Biochemist: One aspartate on a helix of the target is ringed by a histidine, a serine and two arginines from the binder. The target is the YueH-like protein from Jeotgalicoccus meleagridis, and the binder is an antibody Fv, with its heavy chain (HC) and light chain (LC) each numbered sequentially.

Target: MKTASLKINNTLSTVYIMDYDNSYIISIPDITFSMKVNQEVTEEELFEEVVMYLFAFMDQDESEAASSIICSAIREI

Starting design: VH: QVQLVQSGAEVKKPGSSVKVSCKASGYGDDDTVTHWVRQAPGQGLEWIGYILGDVDYTEYNQKFKDKATITADESTNTAYMELSSLRSEDTAVYYCARSDDDSRYWGQGTLVTVSS VL: DIQMTQSPSTLSASVGDRVTITCSASSSKVYDHWYQQKPGKAPKLLIYTAFNEISGVPARFSGSGSGTEFTLTISSLQPDDFATYYCHQSGFAGRTFGQGTKVEVK

Co-folded model of the target and the binder:
Amino acid sequence: MKTASLKINNTLSTVYIMDYDNSYIISIPDITFSMKVNQEVTEEELFEEVVMYLFAFMDQDESEAASSIICSAIREI
Amino acid sequence: QVQLVQSGAEVKKPGSSVKVSCKASGYGDDDTVTHWVRQAPGQGLEWIGYILGDVDYTEYNQKFKDKATITADESTNTAYMELSSLRSEDTAVYYCARSDDDSRYWGQGTLVTVSS
Amino acid sequence: DIQMTQSPSTLSASVGDRVTITCSASSSKVYDHWYQQKPGKAPKLLIYTAFNEISGVPARFSGSGSGTEFTLTISSLQPDDFATYYCHQSGFAGRTFGQGTKVEVK
Repeated sequence: MKTASLKINNTLSTVYIMDYDNSYIISIPDITFSMKVNQEVTEEELFEEVVMYLFAFMDQDESEAASSIICSAIREI
Repeated sequence: QVQLVQSGAEVKKPGSSVKVSCKASGYGDDDTVTHWVRQAPGQGLEWIGYILGDVDYTEYNQKFKDKATITADESTNTAYMELSSLRSEDTAVYYCARSDDDSRYWGQGTLVTVSS
Repeated sequence: DIQMTQSPSTLSASVGDRVTITCSASSSKVYDHWYQQKPGKAPKLLIYTAFNEISGVPARFSGSGSGTEFTLTISSLQPDDFATYYCHQSGFAGRTFGQGTKVEVK
């Protein structure tokens, strides 16, 4: 299981990334967020899918930064 | 309501370095991403990079990866950009910017002049 | 890096004209934003993510487009609108400003 730090609404939050059945489960418990993404997607596709889901919780600029952090964390797995 | 105040203008010789500061103040300080952008005289805007301050995560335009170093001090709500190995083509106005609820606040700009 | 083309580079117009500025990107997975800049001033955000208006920006400014083609439209140019306009595109490949479009008096 991999973790990374984000800042959401001026509060540090932990994102958890787990392997599950050829997918990643990306979870941010502090905001009750979870998504599933296939491990075979390109990093660009992963970035865009994460931005799309995070946009419900933060602005565009923050969503792109958070997605970059999540992509970086996944590359370290 | 967020105000970004940048450090003053600098005149530097080629080969030296400069560190520009950007202090955020005011209410509504929910922003965590600070961008740096430059504009050479008579030229367009160039994005340099950003920092996500509390987590110390940075991203850079590849053009500036060996030129700029972006840091932050969250205790003073201040971001910094250091430029190394200055050349005359680094003469520009350097801006910092932050987002808040789909608005973007800009500093007043810092002129860095590199001349012999 | 995102390769993109902003056009035109310079546009001569009169008050009341409809002005259209375009940005084309090499990738269809970009988020397009529009800024206005006047001499000696920091840029001002007008439109974010192609069509979302910023509070306090006059209604005559609108954005449109998707994929690789984006447009900023000023429906009826006012004296305050003579300025330089930049598209700024963000996304996976990074962040890139267009070269700018100077809108000047005809």

Structural biologist: That aspartate is target D61, and its partners are HC H35, S99 and R104, and LC R95. The site spans acidic helices and a strand carrying target K7. Every structure and outcome here is computed, with the predicted interface as the basis for judgment, and nothing is measured.

Biochemist: What does HC D54S, in CDR-H2, do in the first round?

Structural biologist: It is expected to enhance affinity, and becomes the current lead. The aspartate forms a salt bridge with target K7 and packs against K7 and L12, while serine keeps only the K7 packing. Elsewhere, HC T32 leaves K7, and HC D31 is no longer near the like-charged target D59. That relief may offset the lost bridge.

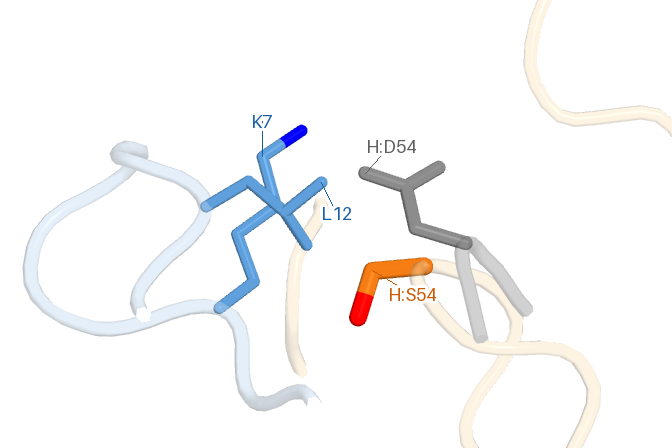
HC D54S beside target K7 and L12, with the old side chain gray, the new one orange and target residues blue. In every panel, a dashed line is a polar contact in that particular model; the text goes by what most predictions agree on, which may be fewer bonds.

Biochemist: And HC Y50W, in the same loop?

Structural biologist: Computed binding goes down. Either ring rests on target A65, so the larger indole gains no partner, and HC V33 loses its packing on target D61. The extra bulk may disturb its neighbors.

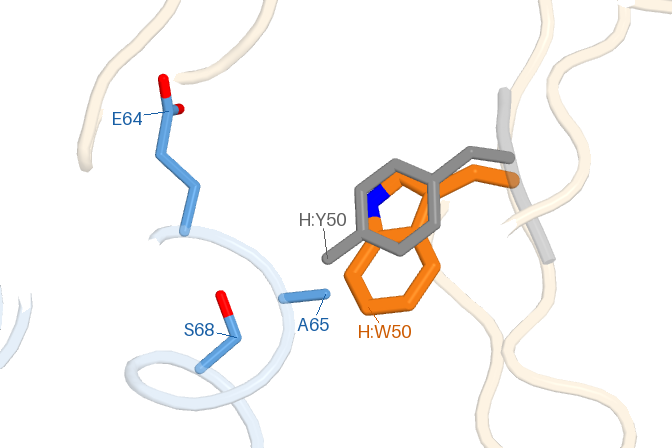
HC Y50W with target E64, A65 and S68.

Biochemist: How does LC S90K fare in CDR-L3?

Structural biologist: It is far inferior by the score, and no reliable pose emerges. The serine hydrogen-bonds to target E64. Lysine might seem suited to a glutamate, but perhaps it cannot fit where a short hydroxyl does. Without a trustworthy structure, that remains a guess.

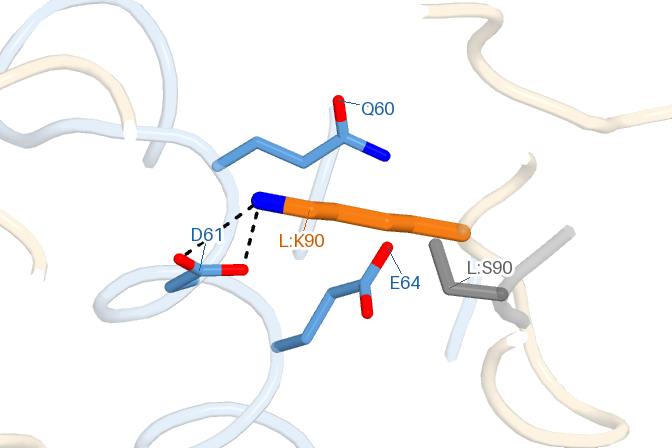
LC S90K with target Q60, D61 and E64.

Biochemist: What about HC R104Q, in CDR-H3?

Structural biologist: Predicted affinity is essentially unchanged, so arginine stays. Its salt bridge to target D61 gives way to a glancing contact, while LC Y48 gains a hydrogen bond to the D61 backbone. One may compensate for the other.

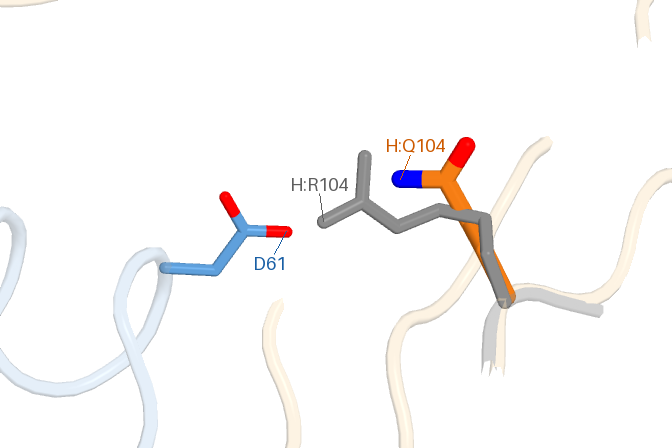
HC R104Q beside target D61.

Biochemist: Back at HC 54, what comes of S54R?

Structural biologist: It underperforms the current lead in silico. Arginine reaches target L12 as well as K7, and HC T32 returns to K7. Placing a long cation beside a lysine plausibly costs more than that packing earns.

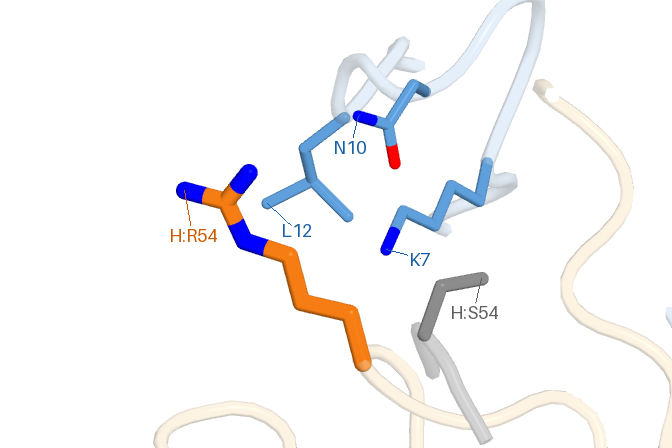
HC S54R with target K7, N10 and L12.

Biochemist: And the opposite charge, HC S54E?

Structural biologist: Computed binding falls here too. Glutamate adds a salt bridge to target K7 and packing on L12, yet serine stays ahead. Since long side chains of either charge lose, I infer that size or flexibility matters more here than charge pairing.

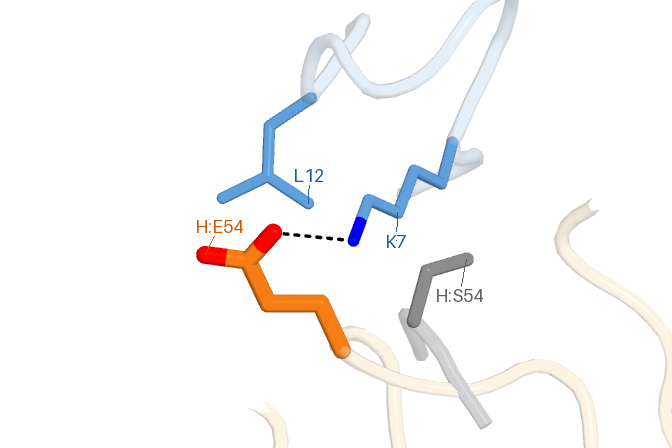
HC S54E with target K7 and L12.

Biochemist: What happens with HC L52D, also in CDR-H2?

Structural biologist: It is predicted to destabilize the complex. Leucine grazes target A65 and I69, and aspartate grazes only I69. HC T32 gains packing on target K7, but HC V33 comes off target D61 and LC T49 off target Q60. A carboxylate probably suits this nonpolar patch poorly.

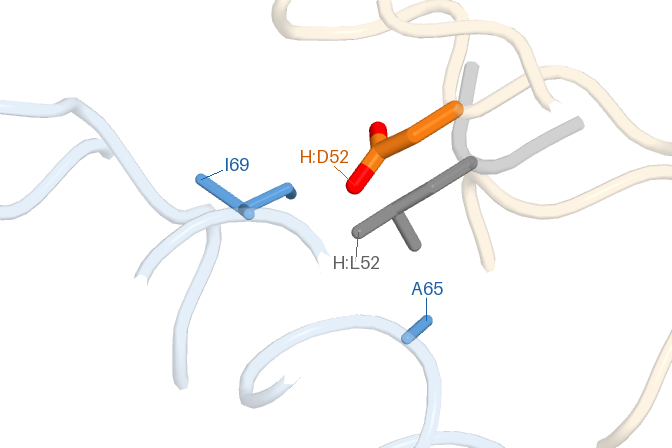
HC L52D with target A65 and I69.

Biochemist: How about HC S99L, in CDR-H3?

Structural biologist: That mutation is expected to reduce affinity. Serine donates a hydrogen bond to target D61, whereas leucine has no hydroxyl and merely brushes D59 and D61. HC D101 also ends up near the like-charged target D59, HC V33 loses its D61 packing, and HC E59 loses its hydrogen bond to target S68. A small polar group seems to fit better.

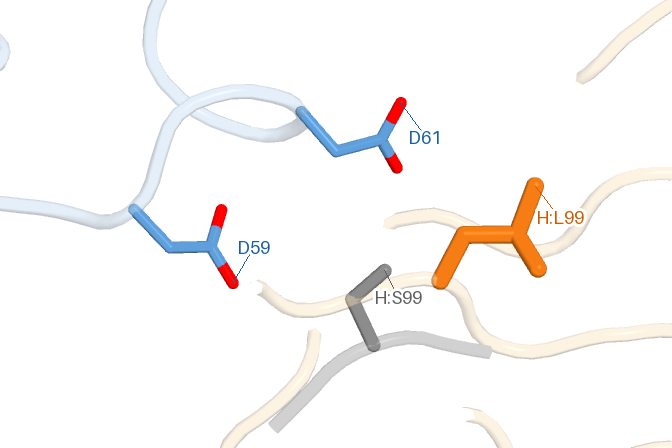
HC S99L with target D59 and D61.

Biochemist: What does HC L52V give?

Structural biologist: It outperforms the current lead in silico and replaces it, making the design HC D54S+L52V. Where leucine only skims target A65 and I69, valine packs against I69. Its compact, branched shape appears to sit better on the helix while staying nonpolar.

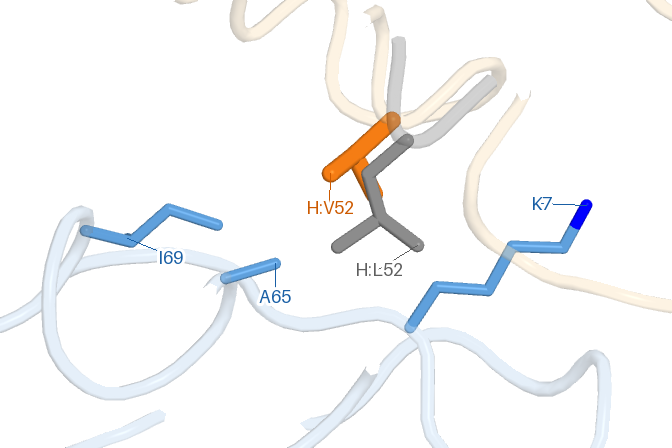
HC L52V with target K7, A65 and I69.

Biochemist: With that valine present, what about the reversion HC S54D?

Structural biologist: The two are about level by the score, and serine is kept. Serine now scarcely meets target K7 and L12, while aspartate packs on both and restores the K7 salt bridge. HC T32 gains packing on target E62, but LC R95 loses its bridge to target D61. Serine's earlier edge apparently depends on its surroundings.

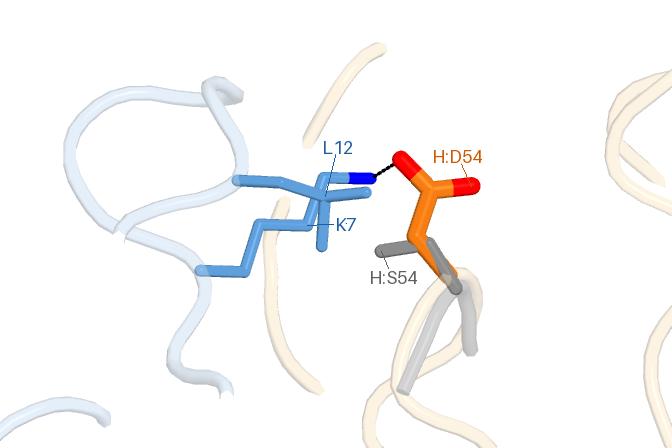
HC S54D with target K7 and L12.

Biochemist: What is the result for HC E59Q, in CDR-H2?

Structural biologist: Computed binding drops sharply, and the variant cannot be placed on the target with confidence. In the current lead, the glutamate makes only a marginal contact with target S68, so the contacts don't explain a loss this large.

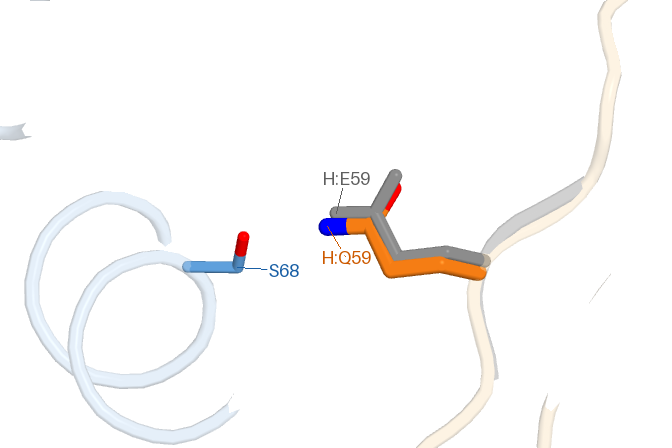
HC E59Q near target S68, with the variant laid onto the earlier design's pose.

Biochemist: And nearby, HC Y57H?

Structural biologist: It makes no real difference in silico, so tyrosine remains. Both rings lie against target S68 and I69, and histidine adds a hydrogen bond to S68. The shared ring packing may be what counts.

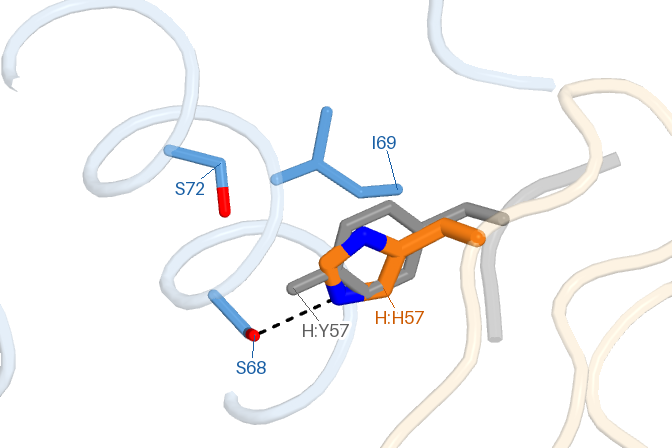
HC Y57H with target S68, I69 and S72.

Biochemist: What does LC F51K do in CDR-L2?

Structural biologist: Expected affinity holds about steady, and the mutation is not adopted. Neither side chain keeps a consistent contact with the target, so the charge has no evident partner. HC V33 loses its packing on target D61, with little apparent cost.

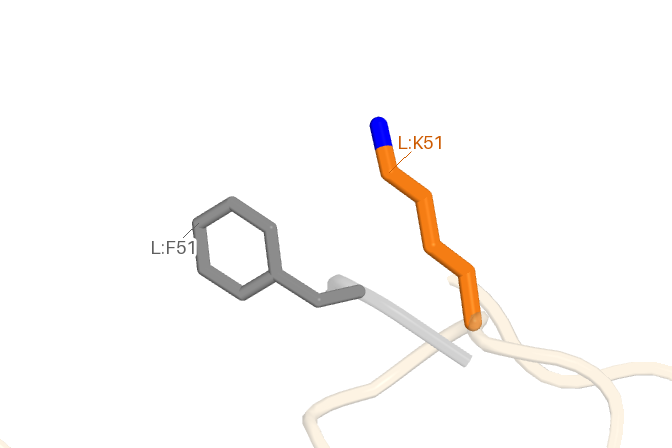
LC F51K, with the old binder laid onto the new pose and no target residue close enough to draw.

Biochemist: How does HC V55K, in CDR-H2, compare?

Structural biologist: It is inferior by the score. Valine packs on target S5 and L6 in the strand, and lysine finds no lasting contact. HC D29 gains a backbone hydrogen bond to target N10, and HC R104 packs on target D61 as HC V33 leaves it. Those gains seemingly fail to replace valine's fit on the strand.

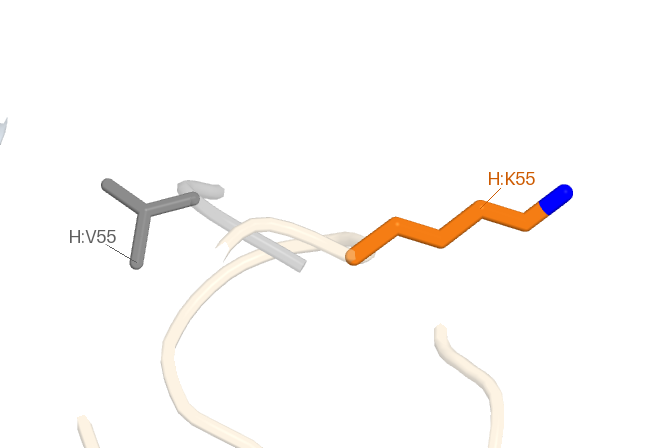
HC V55K, with the old binder laid onto the new pose and no target residue near enough to show.

Biochemist: What about HC D100K, in CDR-H3?

Structural biologist: It is predicted to stabilize the complex, and joins the current lead. Old and new side chains alike only graze target D59, with no salt bridge. HC D102 even moves near that like charge, and HC V55 loses target L6. The contacts don't account for the gain, but reversing a negative charge facing an acidic surface plausibly helps at longer range.

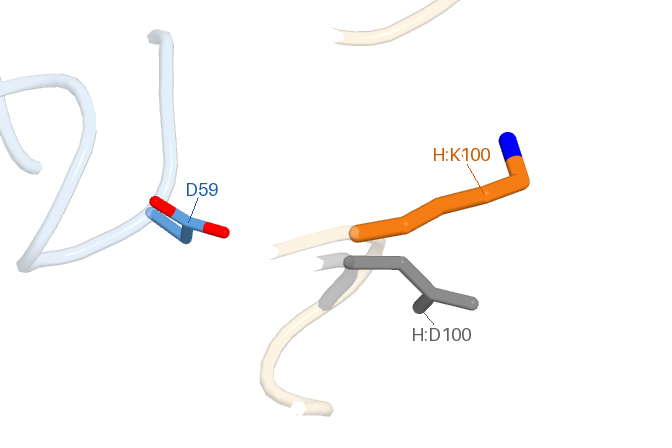
HC D100K beside target D59.

Biochemist: And HC V55L?

Structural biologist: Computed binding goes down. Valine packs on target S5, and leucine extends that to L6 and L12, but HC S54 loses its packing on target K7. As with lysine, a longer side chain seems to fit this spot less well, even when it touches more.

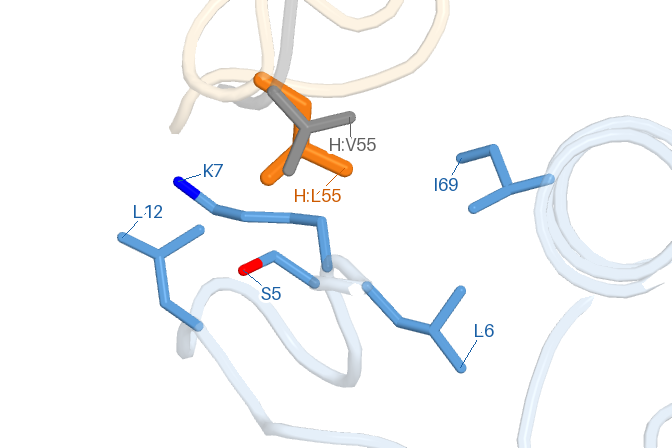
HC V55L with target S5, L6, K7, L12 and I69.

Biochemist: Which design comes out best overall?

Structural biologist: HC D54S+L52V+D100K, with the LC unchanged. It is far superior to the start by the score, and its interface is predicted with confidence.

Final design: VH: QVQLVQSGAEVKKPGSSVKVSCKASGYGDDDTVTHWVRQAPGQGLEWIGYIVGSVDYTEYNQKFKDKATITADESTNTAYMELSSLRSEDTAVYYCARSKDDSRYWGQGTLVTVSS VL: DIQMTQSPSTLSASVGDRVTITCSASSSKVYDHWYQQKPGKAPKLLIYTAFNEISGVPARFSGSGSGTEFTLTISSLQPDDFATYYCHQSGFAGRTFGQGTKVEVK

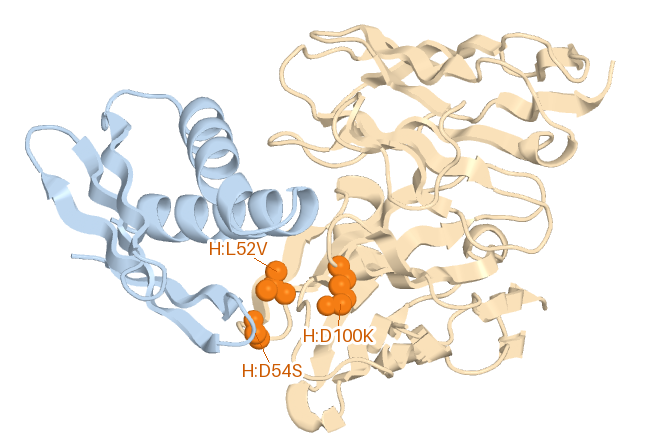
The whole final complex, with the target pale blue, the binder pale orange and side chains that differ from the start as orange spheres.

Biochemist: So what does this target want from a binder?

Structural biologist: The predictions favor hydrogen-bond donors and positive charge around target D61 and E64. HC H35 and S99 bond to D61, LC S90 and the LC G91 backbone bond to E64, and LC R95 forms salt bridges with both. LC K29 pairs with target E48, and HC E74 with target K7. Rings cover the helices: LC Y31 on target V51, Q60 and E64, LC F92 on E43, E44 and F47, and HC Y50 on A65. Many of these positions are never varied, so their roles rest on the modelled structure alone.

Among those varied, the predictions favor small hydroxyls at HC 99 and LC 90, valine at HC 52 and 55, a short side chain at HC 54, and lysine over aspartate at HC 100. HC 57 accepts tyrosine or histidine, and HC E59 is best kept, though the reason is unclear. They argue against extra bulk at HC 50, a carboxylate at HC 52, and lengthening side chains at HC 54 or 55 just to add packing or a salt bridge.